Student: The target is an HTH cro/C1-type domain-containing protein from Novosphingobium: MAGMADKRIYLKQWRKFAHKTQAQVVAALEGMDDPNLPTTEASLSRLENGKQPYSERVLLALAEIYGCEPWELIGRDPTKEGQVIDMVRHLDEIEQARVIAYIEGMRAGNGTDG

The starting design is a 78-residue minibinder: HNFISKEEYDEILETAIELLRILIKARENGGDDEYYLEIIDIIIDLLEFLREQTGGKSEDISEALRRLRRIKRAIKRQ

Here is the predicted structure of the unmutated complex.
């Protein structure tokens, strides 16, 4: 079967990245009025978990809902890119804290370094 | 013209994540790792390559690059 269970698909990650629940996505799919699209949370869940094959039509519809290109749903993990920016923001915080600690060490004199 | 595969994209992204993890851990422990700027440069190169693969459409990668360059400049002024 095409679209076999493959951890490389990112449908769940893209839904979470778009801040949508399965119910919201199902409602949006129903609004497209296309009988070939999944219209239950159970069916969407199986697609997201690789338990059910997806079609090109489903990828096109989901991409429209999530605001990305269809290839991104199976080729780019947006949560890892989000992880990258979150880690860089954390590094920013560390660098700011080091500056603060340096200033506090200067104000307390030189006894705290040893 | 020559796009890398999905697997290659993910591998490069994971490499950047692992390098970031190393930097964060080293800096949280108060270390003055003289390789710090070299590791930042490697991460910038990896992310710039990934940004080109997405045609600049990944806002998260673009923002990460902007911040890393600011961090690098700030360290060099010290």
């Amino acid at each position: 079967m095409a679209g076999m269970a493959d951890k490389r698909i990112y449908l769940k990650q893209w839904r979470k990245f778009a801040h949508k629940t399965q119910a919201q996505v199902v409602a949006a799919l129903e609004g497209m009025d296309d009988p070939n699209l999944p219209t239950t949370e159970a069916s969407l869940s199986r697609l997201e978990n690789g338990k059910q094959p997806y079609s090109e039509r489903v990828l096109l519809a989901l991409a429209e809902i999530y605001g990305c290109e269809p290839w991104e749903l199976i080729g780019r993990d947006p949560t890892k890119e989000g992880q990258v920016i979150d880690m860089v923001r954390h590094l920013d915080e560390i660098e700011q804290a080091r500056v603060i600690a340096y200033i506090e060490g200067m104000r307390a004199g030189n006894g705290t370094d040893g | 013209h020559n796009f890398i595969s999905k697997e290659e994209y993910d591998e490069i992204l994971e490499t950047a994540i692992e390098l970031l993890r190393i930097l964060i851990k080293a800096r949280e422990n108060g270390g003055d790792d003289e390789y710090y700027l070299e590791i930042i440069d490697i991460i910038i190169d990896l992310l710039e390559f990934l940004r080109e693969q997405t045609g600049g459409k990944s806002e998260d990668i673009s923002e990460a690059l902007r911040r890393l360059r600011r961090i690098k400049r700030a360290i060099k002024r010290q």

How does it sit on the target?

Tutor: Its helices 1 and 3, with help from helix 2, cover a hydrophobic stretch of target helix formed by V84, I85, M87, V88 and L91. Charged target residues, including K80, E81, D92 and E95, provide polar partners. All the structures and effects we discuss are computed predictions, with no experiment behind them.

Student: What does K6Q/I17V/R67F do?

Tutor: The predicted effect is strongly negative, with no reliable binding pose. Originally, K6 rests on the target's I74 and G75, I17 on its V84 and M87, and R67 forms a salt bridge with its D92. Valine is smaller and phenylalanine cannot keep that bridge, but the three effects can't be separated.

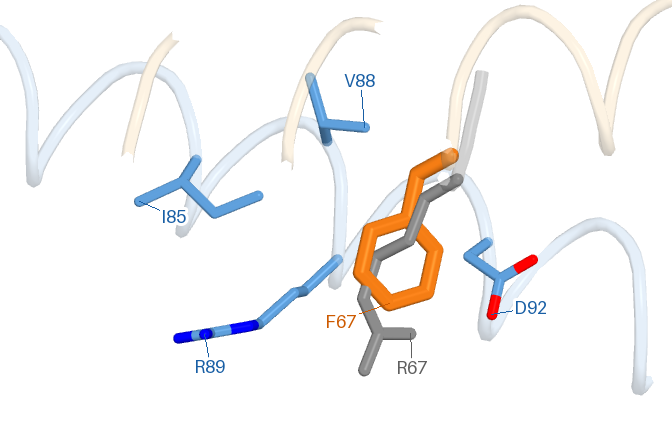
R67F near the target's V88, R89 and D92, with the old side chain gray, the new one orange and target residues blue. Throughout, dashed lines are the polar contacts of just the one model drawn; the discussion ignores those that don't recur across predictions.

Student: And L13K/E14K/G31A?

Tutor: It comes out far behind the starting design and cannot be placed with confidence. In helix 1, L13 lies against the target's K80 and E81, while E14 pairs with that same lysine. Two new positive charges there probably repel it.

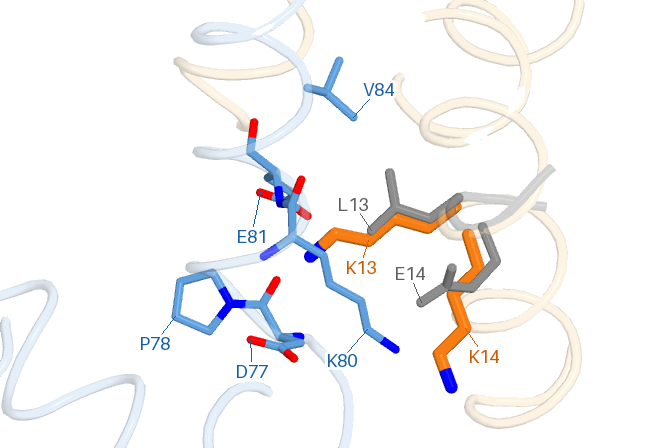
L13K and E14K overlaid on the earlier pose, beside the target's K80 and E81.

Student: What about L20Q/D32E/Y36W?

Tutor: The modelled interaction gets much weaker, leaving no clear pose. L20 normally nestles among the target's V84, M87 and V88, likely a poor home for polar glutamine. The other changes could disturb D32's salt bridge to target R98 and Y36's hydrogen bond to target E95.

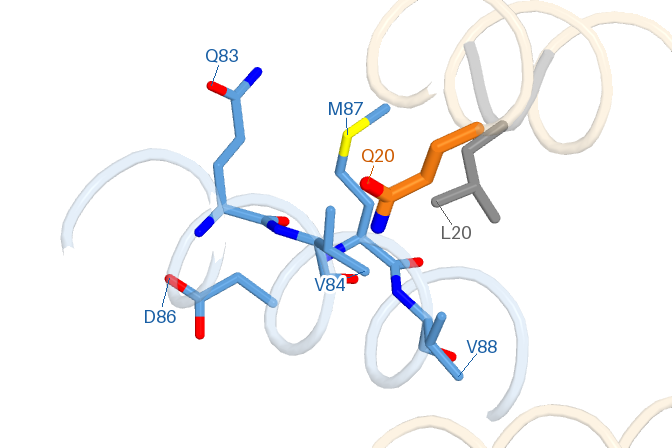
L20Q overlaid on the earlier pose, among the target's V84, M87 and V88.

Student: How does Y9F/E14R/E63W fare?

Tutor: It falls far behind, without a dependable pose. Phenylalanine lacks the hydroxyl Y9 offers target E81, arginine reverses the charge facing target K80, and tryptophan adds bulk where E63 meets target I85. Any of these could hurt.

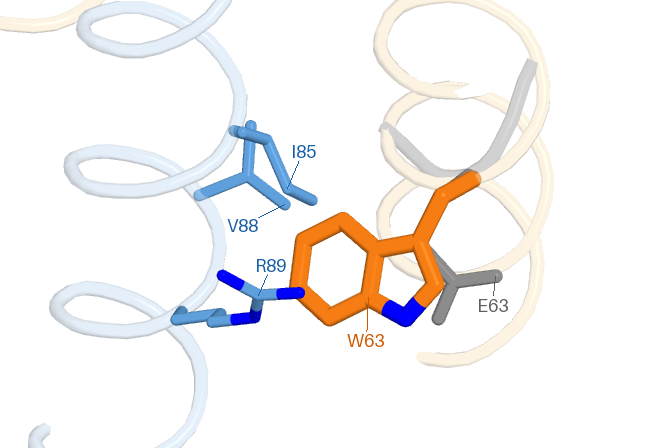
E63W overlaid on the earlier pose, near the target's I85, V88 and R89.

Student: And E7M/L13E/D32E?

Tutor: The predicted effect is very negative, and the placement is uncertain. E7 has no steady partner to lose, and D32E keeps its charge. I suspect L13E, which puts an acid beside target E81; like lysine earlier, it also replaces hydrophobic packing with a charge.

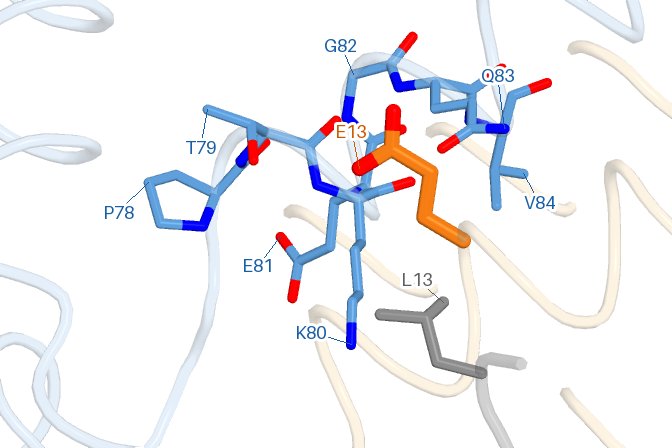
L13E overlaid on the earlier pose, by the target's K80, E81 and V84.

Student: What happens with D10S/D60N?

Tutor: This mutant comes out ahead in the prediction and becomes the working design. In helix 1, D10's hydrogen bond to target Y10 gives way to a light touch from serine. In helix 3, N60 keeps the packing against the target's E81 and I85, perhaps with less repulsion from that glutamate. The binder's Y9 also gains contact with target W71. Either change could be responsible.

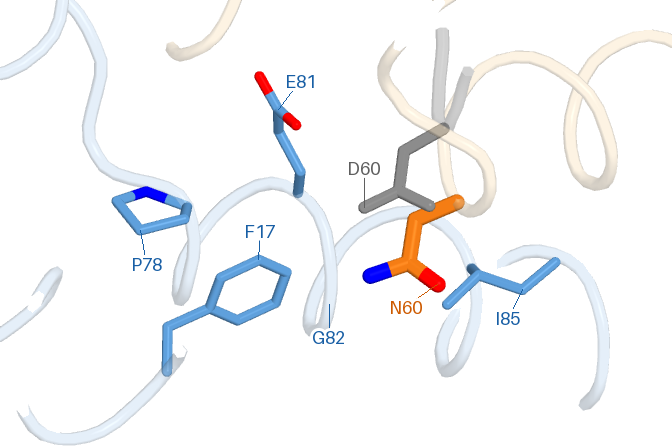
D60N beside the target's E81, G82 and I85.

Student: What does Y9L/L13P/L23A do to that design?

Tutor: It makes the modelled interaction much weaker, and no trustworthy pose emerges. Leucine cannot supply Y9's hydrogen bond to target E81, proline probably distorts helix 1, and alanine shortens a side chain that reaches target L91.

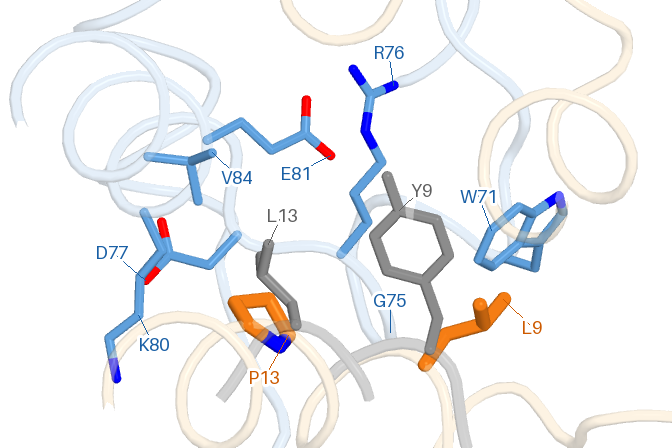
L13P and Y9L overlaid on the earlier pose, near the target's W71, R76, K80 and E81.

Student: And G31A/Y36F?

Tutor: The predicted effect is about neutral, so neither change is kept. Loop position 31 only grazes target R98 either way. In helix 2, F36 still lies on the target's L91 and E95 but loses the hydrogen bond to the latter, suggesting that the ring matters more than its hydroxyl.

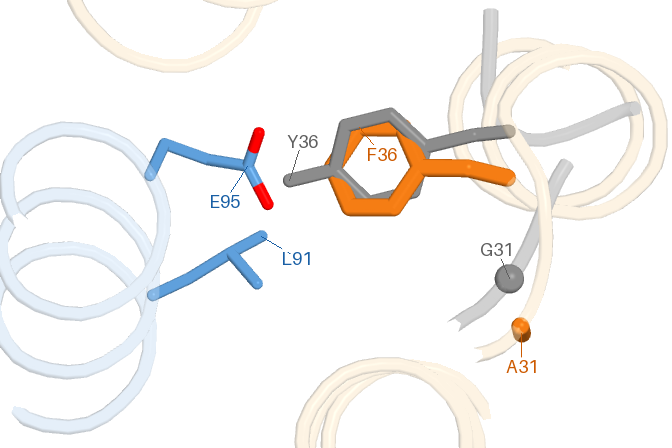
Y36F and G31A, with the target's L91 and E95.

Student: How about Y9A/I17L/E63Y?

Tutor: It lands far behind the working design, with its pose unresolved. Alanine removes the ring that rests on the target's W71 and R76. Leucine keeps position 17 hydrophobic, though its different branching may fit less well against target V84 and M87.

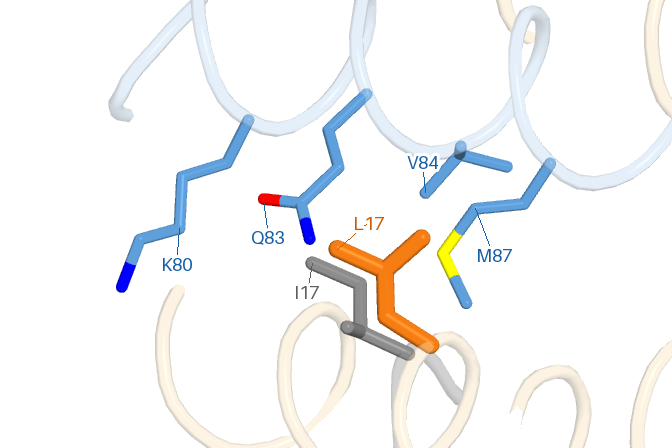
I17L overlaid on the earlier pose, facing the target's K80, Q83, V84 and M87.

Student: And I17L/E28M/I71F?

Tutor: The modelled interaction weakens sharply, and no pose is convincing. Methionine gives up E28's hydrogen bond to target H90, and phenylalanine may crowd the target's L91 and D92, where the binder's I71 sits. I17L recurs, but always with other changes, so its own cost is unknown.

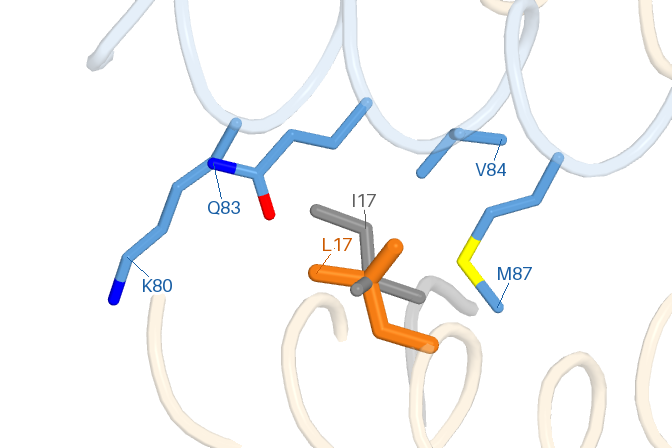
I17L with the target's K80, Q83, V84 and M87.

Student: What comes of Y9K/I75F?

Tutor: A large negative effect is predicted, with no settled pose. The binder's I75 only brushes target E95, so Y9K seems the likelier cause: it removes aromatic packing and brings a positive charge near target R76.

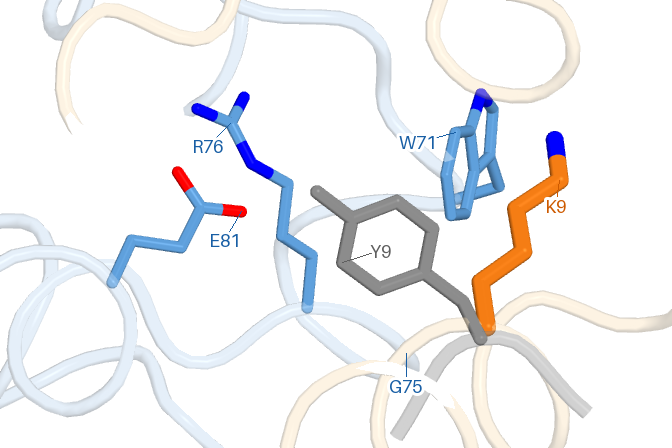
Y9K overlaid on the earlier pose, near the target's W71, R76 and E81.

Student: What about K6A/E11K/D33N?

Tutor: The modelled interaction gets stronger, and all three changes join the working design. K6 had been only skimming target G75, whereas A6 tucks against target I74, so a small side chain may fit better here. Meanwhile, position 11 loses a salt bridge to target R8 and position 33 a faint contact with target R98, losses that don't explain the gain.

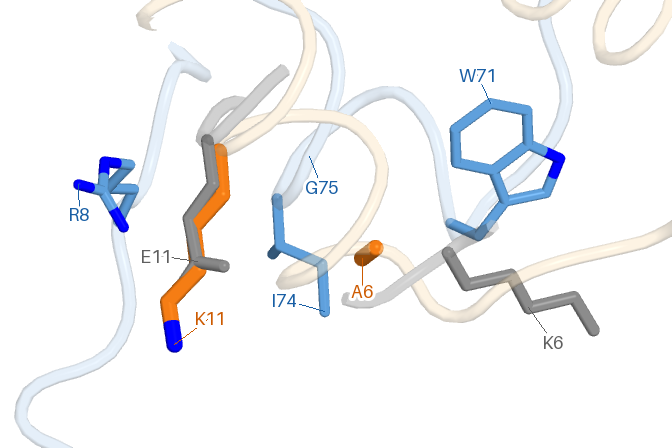
K6A and E11K near the target's R8, W71, I74 and G75.

Student: And Y9H/R21L/L68V?

Tutor: That mutant comes out far behind. H9 still meets target R76, but loses tyrosine's packing against target W71 and hydrogen bond to target E81. Since L21 gains packing against target M87 and V68 still reaches target V88, position 9 is the main suspect.

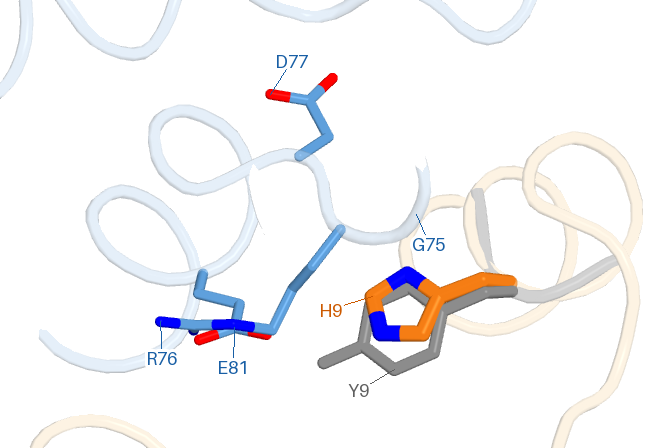
Y9H, with the old binder overlaid on the new pose, near the target's R76 and E81.

Student: How does L20Y/S58W/I61V do?

Tutor: Its predicted effect is strongly negative, with no credible placement. Tyrosine may be too large for L20's spot between target V84, M87 and V88. The other changes alter two partners of target E81: S58, which hydrogen-bonds from a loop, and I61, which packs from helix 3.

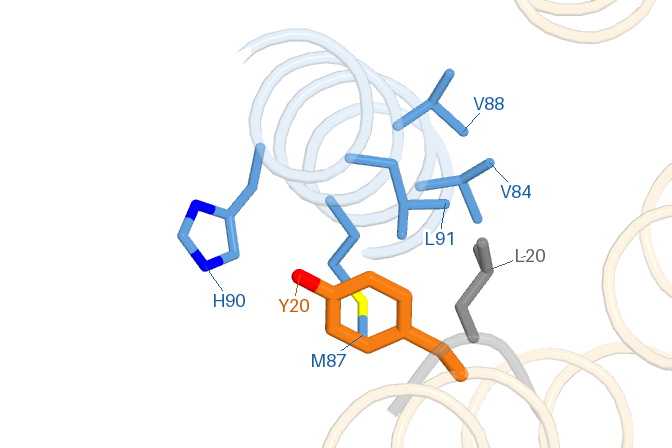
L20Y overlaid on the earlier pose, among the target's V84, M87, V88 and L91.

Student: And Y36F/F49I/T54V?

Tutor: It comes out ahead, so these helix 2 changes are carried forward. F36 reaches target E95 as well as L91, while position 49 has no steady contact before or after. V54 lets go of target R76 but stays on target W71, which the binder's N2 and Q53 now also engage. Y36F was part of a neutral mutant earlier, so a more hydrophobic neighbour for that tryptophan is a plausible, though unproven, explanation.

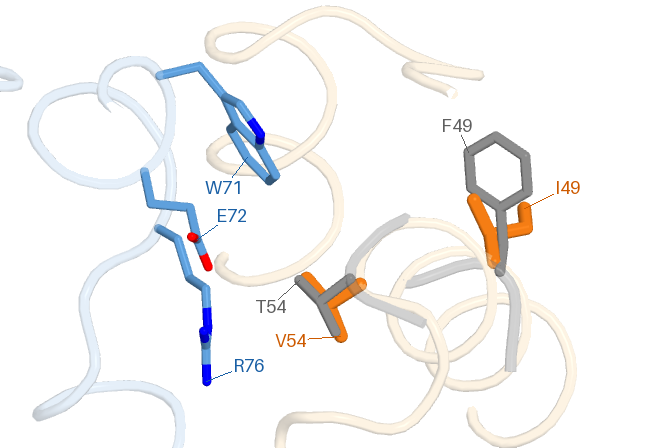
T54V and F49I, with the target's W71, E72 and R76.

Student: What does A6W/F36I/V54I do?

Tutor: The modelled interaction becomes much weaker. I36 loses the ring's contacts with the target's L91 and E95. W6 and I54 both touch target W71, but the binder's N2 no longer hydrogen-bonds to it, possibly through crowding.

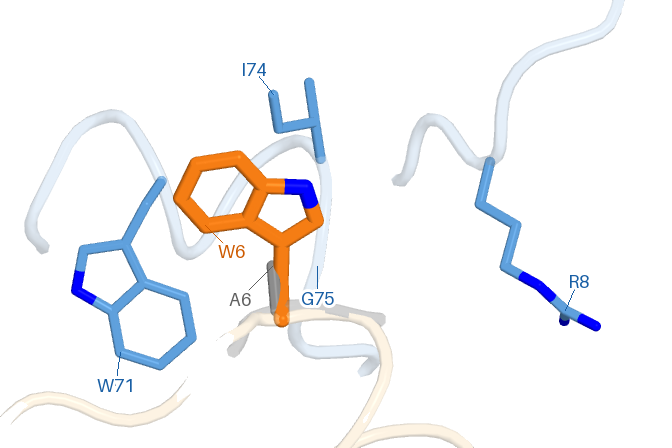
A6W near the target's R8, W71, I74 and G75.

Student: And I17T/I75V?

Tutor: It comes out roughly level, and the working design stays. T17 retains contact with target K80 and M87 but not Q83 and V84, and E14's salt bridge disappears. Binder position 75 still only grazes target E95. The contacts don't explain why these losses cost so little.

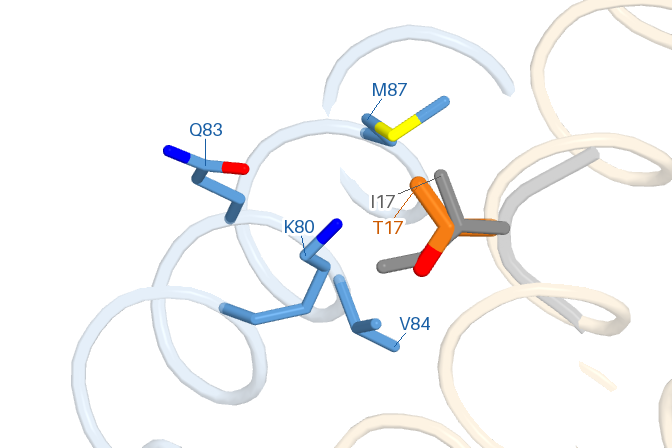
I17T facing the target's K80, Q83, V84 and M87.

Student: What about F36K/I61Y/L68E?

Tutor: The prediction puts it far behind, with no reliable pose. Charges replace the hydrophobic side chains covering target L91 and V88, and tyrosine may overfill I61's space beside target E81 and V84.

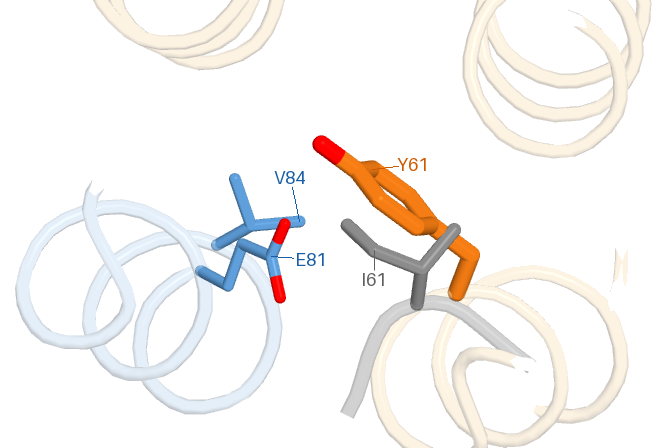
I61Y overlaid on the earlier pose, beside the target's E81 and V84.

Student: Which design is best overall?

Tutor: The one carrying K6A/D10S/E11K/D33N/Y36F/F49I/T54V/D60N, which is far ahead of the start in the prediction and has a confidently modelled interface: HNFISAEEYSKILETAIELLRILIKARENGGDNEYFLEIIDIIIDLLEILREQVGGKSENISEALRRLRRIKRAIKRQ

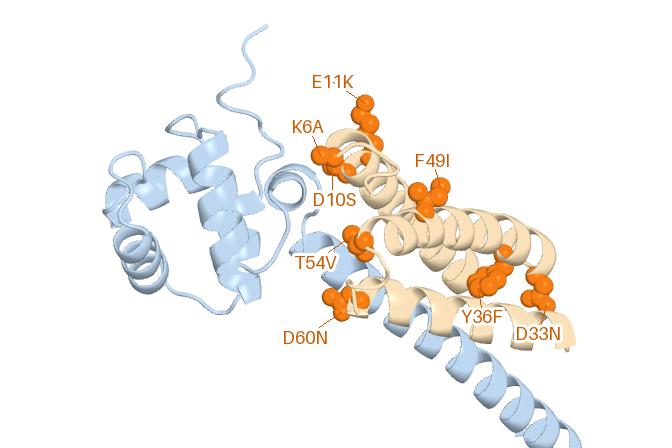
The final complex, with the target pale blue, the binder pale orange and side chains that differ from the start as orange spheres.

Student: So what does this target want from a binder?

Tutor: The changes came in groups, so individual roles are inferred. The predictions favor hydrophobic cover for the target's V84, M87, V88 and L91, supplied by aliphatic I17, L20, I24, I61, L68 and I71, plus an aromatic ring at 36. Position 17 appears to tolerate threonine. They also favor tyrosine at binder position 9, linking target W71, R76 and E81, and leucine at 13. Compact A6 and V54 seem to suit target W71, and the best design has neutral polar residues at 10 and 60. It keeps the salt bridges from E14 to target K80 and R67 to target D92, though the former seems dispensable.

The predictions argue against replacing Y9, putting charges at binder positions 13, 36 or 68, facing target K80 with a positive residue, placing proline in helix 1, or adding bulky rings at 6, 20 or 61.